Editing a minibinder against a DUF2513 protein

The binder covers a patch of loops, strands and helical turns on a DUF2513 domain-containing protein from Pelomicrobium methylotrophicum, where nonpolar and charged side chains mingle. All structures and binding outcomes here are computed predictions, untested by experiment.

Target sequence: MSTRPAASICWRSTTPTSGAEVRLDWECARAILKALEDLPEPEGRLMPGDVAGWPWQVVSHHIELLGEAGLIKAQCVRALGTEPLCYGQRLTFAGHELLSAMRQQTLWNRVKARVRDAGLEMTVEAIKSAAAAIARELIGG

Starting binder, 82 residues: DFLEKFKGKSLKEKYKILRKYYDENKDEVVKASGDLSEEDFEIRFEQAERMLKKEEEFGEETIEDYLDKFIEGMNEIVEKMQ

In silico complex, binder last:
């Protein structure tokens, strides 16, 4: 059996379990927001099983966080021997506004670069501010 | 024995057995759960369906872990019904 020193406790993958620190993954958040906008039915729901590329538990947790942030309407069902299962119902107005900065890959890449170059952490406000600045540059020439 | 129904079954078979049992015993299962609604169960089934549709992307091991935990949770409820 491979032993892991105490230092390995500080590293985390994108698949957290109990006791793990979970960081917001903005690519996961973007995938959720885009998927909610693209829901084929107004009464449909976005399940963690609809968003591949991350463990379903990670997607479920991001759905919960985005709901708590007021960017989406989300619901979480109670645990049945497992982690809570959260699903998305729709974007809020704030969610739609944020997605406008993230929807198109070229703009999103520019937003990320601008936030990074400013030395800032990625936050909702940083994303919106960067997108607004880019938009002003494009419009104003 | 409830758990015995699932031994040696494929992922799709596990889903179908669990779904059938729930559909046939819905009222009793919901009541015995205490605080879970029909919607809570349906959402859990829907998640399984979504992952099964993307089996190659999620992997069999991930889907089986989800289903086995769901089955164990259901077993706890079934034991209360007896």
């Amino acid at each position: 059996m491979s032993t892991r020193p105490a230092a390995s406790i500080c590293w985390r993958s994108t698949t957290p379990t109990s006791g793990a620190e979970v960081r917001l993954d903005w690519e996961c958040a973007r995938a959720i927001l885009k998927a909610l906008e693209d829901l084929p039915e107004p009464e449909g729901r976005l399940m963690p099983g609809d968003v591949a590329g991350w463990p379903w538990q990670v997607v479920s947790h991001h759905i919960e966080l985005l709901g708590e942030a007021g960017l989406i309407k989300a619901q979480c069902v109670r645990a049945l021997g497992t982690e809570p299962l959260c699903y998305g119902q729709r974007l809020t107005f704030a969610g739609h506004e944020l997605l406008s900065a993230m929807r198109q890959q070229t703009l999103w890449n520019r937003v990320k670069a601008r936030v990074r170059d400013a030395g800032l952490e990625m936050t909702v406000e940083a994303i919106k501010s960067a997108a607004a600045a880019i938009a002003r540059e494009l419009i104003g020439g | 024995d409830f758990l015995e129904k699932f031994k040696g079954k494929s992922l799709k078979e596990k889903y179908k057995i669990l779904r059938k049992y729930y559909d046939e015993n819905k009222d009793e299962v919901v009541k015995a759960s205490g605080d879970l609604s029909e919607e809570d169960f349906e959402i859990r089934f829907e998640q399984a369906e979504r992952m099964l549709k993307k089996e190659e992307e999620f992997g069999e091991e991930t889907i089986e872990d989800y289903l086995d935990k769901f089955i164990e949770g259901m077993n706890e409820i079934v034991e209360k019904m007896q």

Edits are always to the binder, and the residues contacted are the target's. Each variant is built on and compared with the parent, the best design so far.

1. Q: Binder loop residue F58 rests against target G49 and A52. Is F58H predicted to impair binding? A: No, predicted binding improves, and H58 is carried forward. Histidine keeps both contacts and adds a hydrogen bond to the G49 backbone. A compact polar ring probably suits this exposed stretch of main chain.

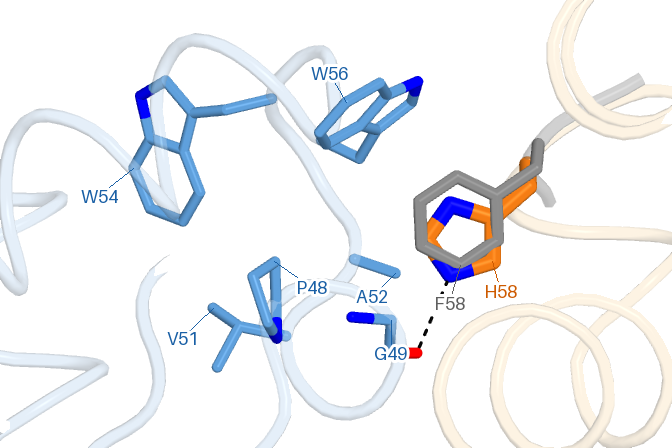
F58H beside target G49 and A52, with the old side chain gray, the new one orange and target residues blue. Each close-up shows one of several predicted models, with close polar atoms joined by dashes; the text counts only contacts that most of the models share.

2. Q: In helix 3, R50 pairs with target D50, bonds to the R45 backbone and touches M47 and G49. Loop residue K54 bonds to the D50 backbone, and I77 in helix 4 grazes target L80. Could you check whether R50W, K54H and I77L give the target a stronger predicted partner? A: No, a far weaker one. The variant has no reliably modelled placement. Removing two positive charges near target D50 may contribute, but the edits cannot be separated.

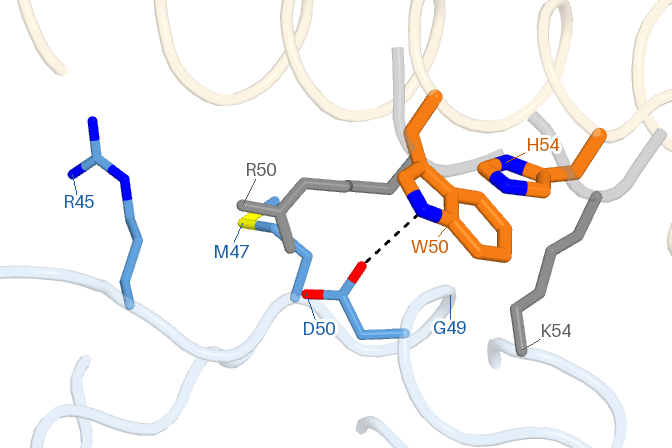
R50W and K54H with target R45, M47, G49 and D50.

3. Q: Loop residue D35 pairs with target R78. In helix 3, R44 bonds to the R78 backbone and touches L80 and L85, while Q47 bonds to the G49 backbone and touches P48 and L85. Would a variant with D35E, R44I and Q47I be expected to outcompete the parent? A: No, it would plausibly lose by a wide margin. E35 has no lasting contact, I44 meets target V77 and A79, and I47 meets M47 and L85. The new packing may not repay the lost salt bridge and hydrogen bonds.

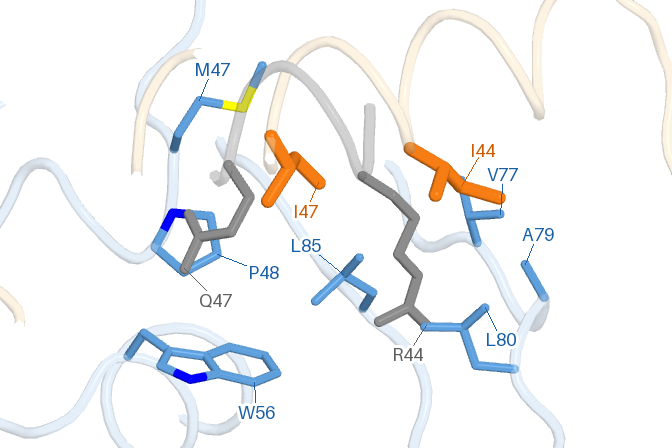
R44I and Q47I among target M47, V77, A79 and L85.

4. Q: Q47 bonds to the target G49 backbone and lies against P48 and L85. Does Q47L alone impair modelled binding? A: Yes, severely. Leucine keeps that packing and reaches target W56, but cannot make the hydrogen bond, and binder R50 loses its bond to the R45 backbone. Position 47 seems to need a polar tip despite its greasy surroundings.

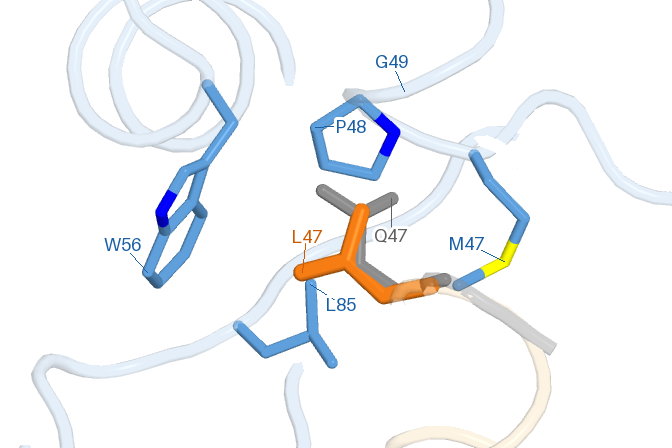
Q47L near target P48, G49, W56 and L85.

5. Q: D35 forms a loop salt bridge with target R78. Does D35Y give the target a stronger predicted partner? A: No, an equivalent one, so the parent stays. Tyrosine lies against R78, bonds to it through its own backbone, and bonds to the A79 backbone. These contacts may replace the salt bridge, or the position may matter little.

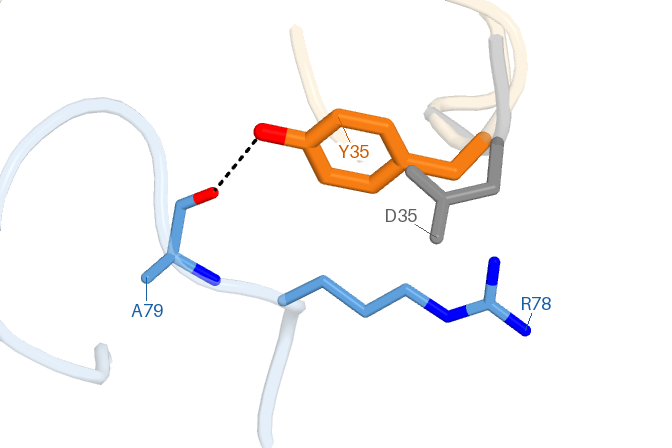
D35Y beside target R78 and A79.

6. Q: Q47 and H58 both bond to the target G49 backbone, and H58 also touches A52. Would Q47E with H58Y be expected to outcompete the parent? A: No, it would plausibly fall far behind. E47 keeps its bond, while Y58 bonds to the backbones of target P48, G49 and V51 but leaves A52. These contacts do not explain so large a loss.

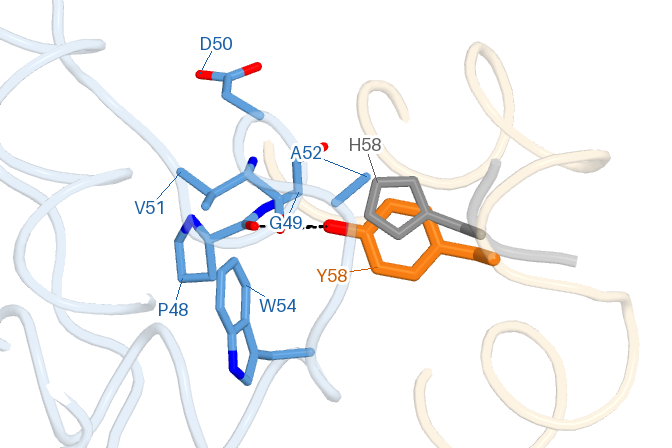
H58Y with target P48, G49, V51 and A52.

7. Q: I43 in helix 3 sits against target R45, V77, L85 and Y87, while R50 and K54 both engage target D50. Are I43V, R50L and K54R predicted to impair binding? A: Yes, predicted binding is impaired. V43 keeps its neighbours and R54 keeps the D50 backbone bond, but L50 touches only target M47. The lost salt bridge and R45 backbone bond are likely causes, though R50L is not tested alone.

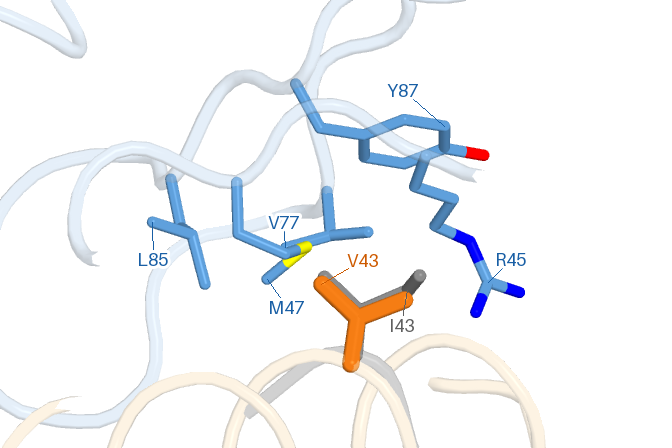
I43V among target R45, M47, V77, L85 and Y87.

8. Q: Q47 lies against target P48 and L85 and bonds to G49. Could you check whether Q47W makes a stronger partner in the model? A: No, a much weaker one. Tryptophan spreads over target M47, P48, G49, W56 and L85 without the hydrogen bond, and binder R50 loses its packing against G49 and D50. As with leucine, added nonpolar contact seems a poor substitute for the bond.

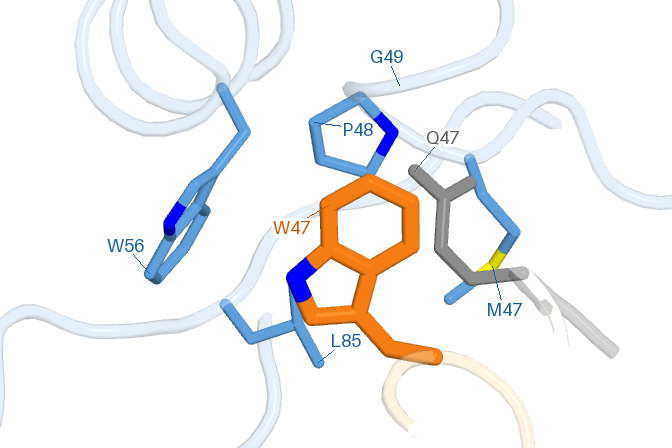
Q47W among target M47, P48, G49, W56 and L85.

9. Q: E39 in helix 3 bonds to target Y87, and Q47 to the G49 backbone. Would E39K with Q47E be expected to outcompete the parent? A: Plausibly not; they look evenly matched, and the parent stays. Both hydrogen bonds survive the charge changes. Glutamate can therefore be accommodated at 47, which casts suspicion on H58Y in variant 6, although E39K could be compensating here.

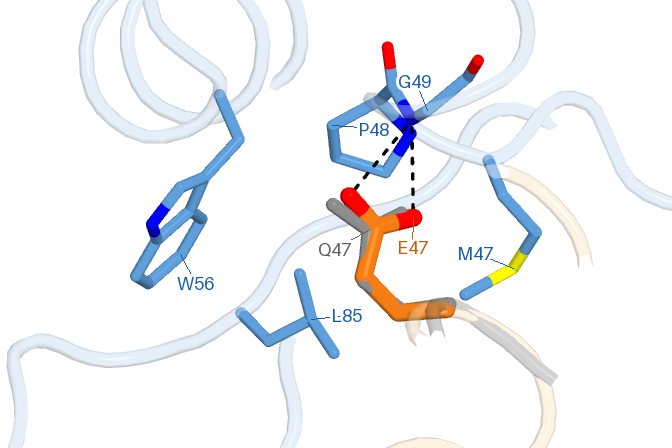
Q47E near target P48, G49 and L85.

10. Q: R50 engages target D50 and the R45 backbone. In helix 4, Y66 touches target W56 and K69 touches T82. Do R50K, Y66W and K69R impair modelled binding? A: Yes, they do. W66 adds target L85 and R69 pairs with E83. K50 keeps the salt bridge but drops the backbone bond, and binder M51 leaves W56. Arginine's branched tip may do more than supply charge, though the other edits could also be responsible.

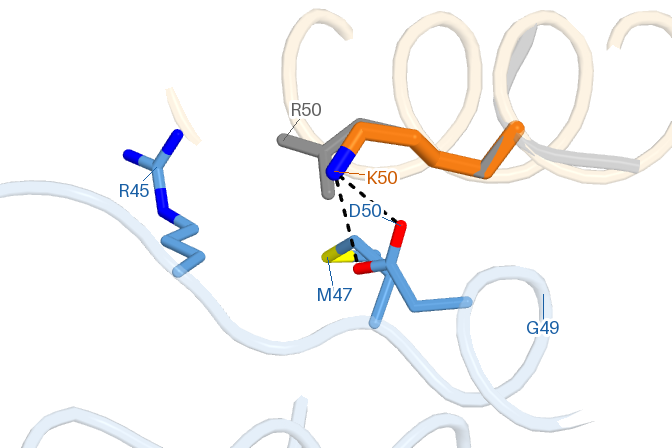
R50K with target R45, M47, G49 and D50.

11. Q: R44 bonds to the target R78 backbone beside L80 and L85, Q47 to the G49 backbone, and K54 to the D50 backbone. Do R44M, Q47N and K54R give the target a stronger predicted partner? A: Yes, a stronger one, and all three are carried forward. M44 nestles against target A79, L80 and L85, while N47 and R54 preserve the G49 and D50 bonds. The binder shifts, and its D65 bonds to target W56 and Q57. Flexible methionine plausibly suits the nonpolar patch, but no edit can be credited alone.

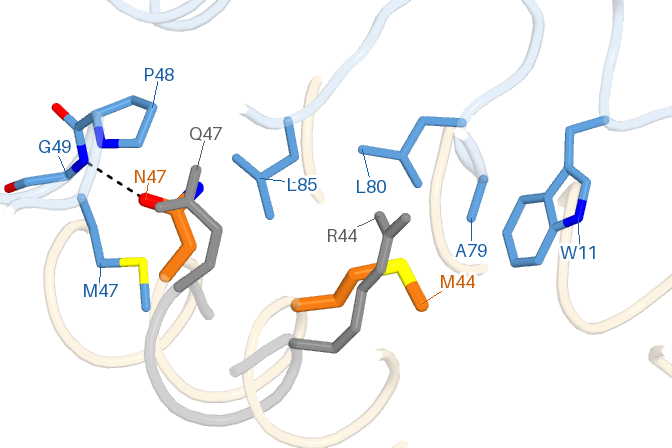
R44M and Q47N near target M47, G49, A79, L80 and L85.

12. Q: I43 contacts target R45, M47, V77 and Y87, R50 pairs with D50, and R54 bonds to the D50 backbone. Would a variant with I43A, R50P and R54S be expected to outcompete the parent? A: No, it would plausibly lose heavily. A43 reaches only target M47 and Y87, P50 loses the polar bonds, S54 makes no stable contact, and the binder shifts. The smaller side chains probably weaken several anchors at once, and proline may distort helix 3.

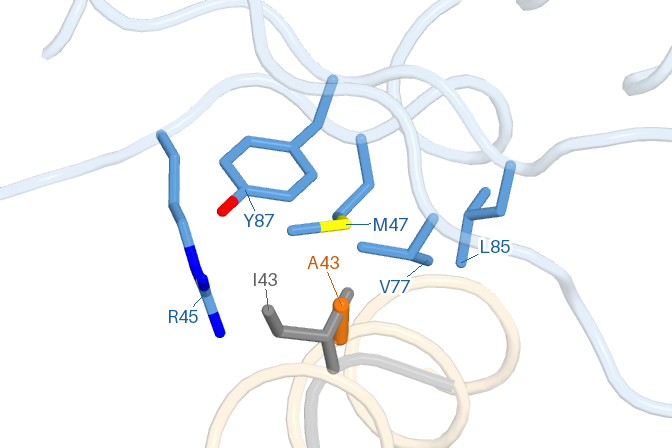
I43A with target R45, M47, V77, L85 and Y87.

13. Q: In this parent, D35 has no persistent target contact. Is D35N predicted to impair binding? A: No; predicted binding is left intact, and the parent stays. Asparagine finds no lasting partner either. As with D35Y, the charge at this loop position seems dispensable.

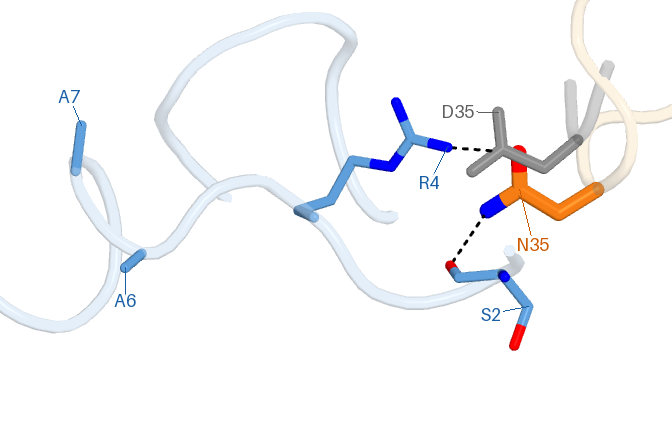
D35N with target S2, R4, A6 and A7.

14. Q: E39 now pairs with target R45, and T62 in helix 4 bonds to the W56 backbone. Could you check whether E39F with T62A makes a stronger predicted partner? A: Yes, a stronger one, and both edits are carried forward. F39 lies against target V77 and Y87, A62 makes no regular contact, and binder D65 loses its bonds to W56 and Q57. Covering the nonpolar strand surface may outweigh the lost polar contacts, though neither edit is tested alone.

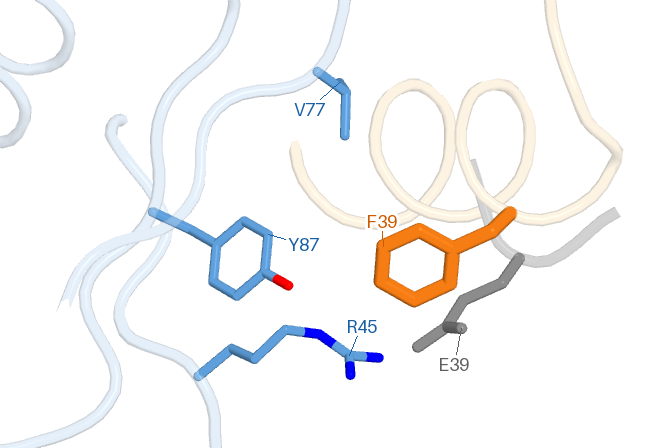
E39F beside target R45, V77 and Y87.

15. Q: F39 covers target V77 and Y87, and Y66 touches W56. Would F39H with Y66I be expected to outcompete the parent? A: No, it would plausibly lose. H39 bonds to Y87 but gives up the packing, while I66 still meets W56. This fits a preference for a nonpolar ring at 39, although losing the ring at 66 may also cost something.

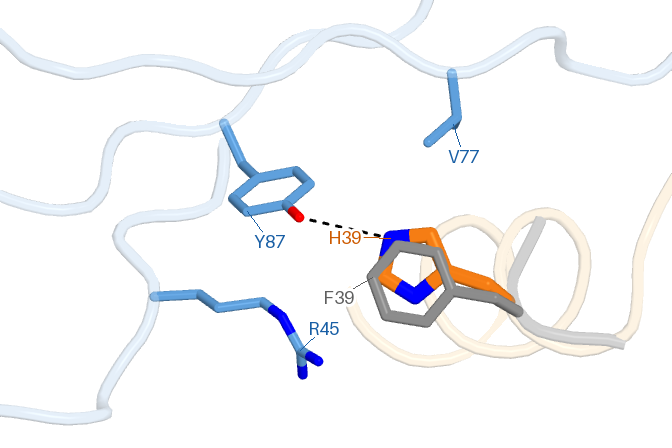
F39H beside target R45, V77 and Y87.

16. Q: M44 rests on target A79, L80 and L85. Does M44F impair modelled binding? A: No; it is about unchanged, so M44 stays. Phenylalanine keeps target A79 and L80 and trades L85 for V77 and R78, while binder Y66 picks up L85. This patch apparently accepts more than one nonpolar shape.

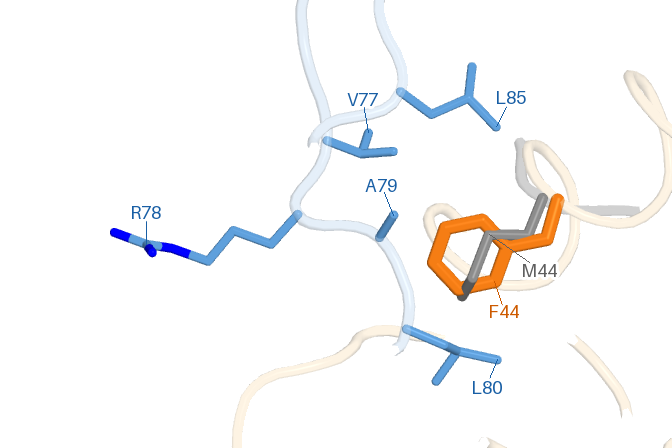
M44F among target V77, R78, A79, L80 and L85.

17. Q: E46 in helix 3 pairs with target R45 and touches M47, while R54 bonds to the D50 backbone. Do E46D and R54F give the target a stronger predicted partner? A: No, a weaker one. D46 keeps both contacts, F54 touches D50 without the hydrogen bond, and binder N47 leaves target M47. The missing bond is a plausible cost, but the shorter acid may contribute.

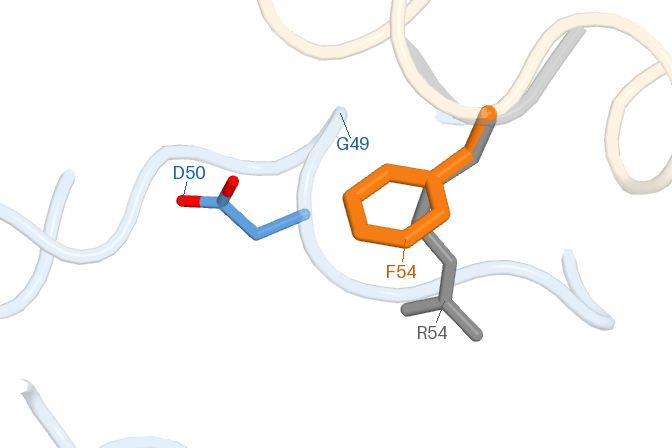
R54F near target G49 and D50, with the old binder laid onto the new pose.

The best design overall is variant 14, carrying E39F, R44M, Q47N, K54R, F58H and T62A. Its modelled interface is confident, and it is predicted to bind far better than the start.

Final binder: DFLEKFKGKSLKEKYKILRKYYDENKDEVVKASGDLSEFDFEIMFENAERMLKREEEHGEEAIEDYLDKFIEGMNEIVEKMQ

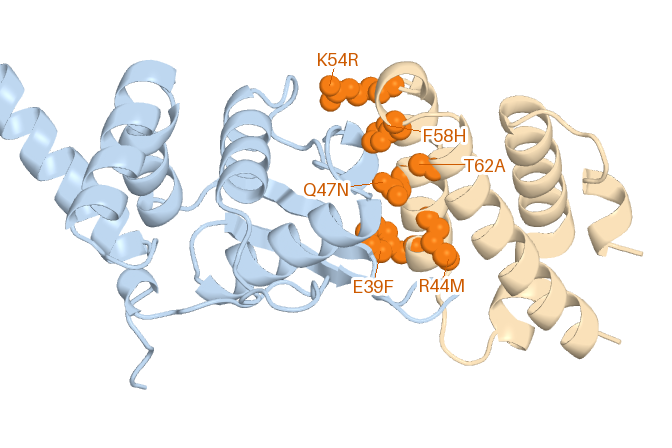
The final complex, with the target pale blue, the binder pale orange and side chains that differ from the start as orange spheres.

The predictions favor a binder whose helix 3 and following loop make polar contacts along target R45 to D50. That means a hydrogen-bonding side chain such as asparagine or glutamine at binder position 47 and histidine at 58, both facing the G49 backbone. Arginine at 50 and arginine or lysine at 54 engage target D50, while glutamate at 46 pairs with R45. These last three preferences rest on combined edits.

Across target V77, A79, L80, L85 and Y87, the predictions favor nonpolar cover: phenylalanine at binder position 39, isoleucine at 43, and methionine or phenylalanine at 44. Binder M51 and Y66 meet target W56, and position 35 is tolerant. The clearest thing to avoid is a hydrophobic residue at 47. Every variant replacing R50 also fares worse, as do those that strip the backbone bond from 54 or put tyrosine at 58, though always alongside other edits.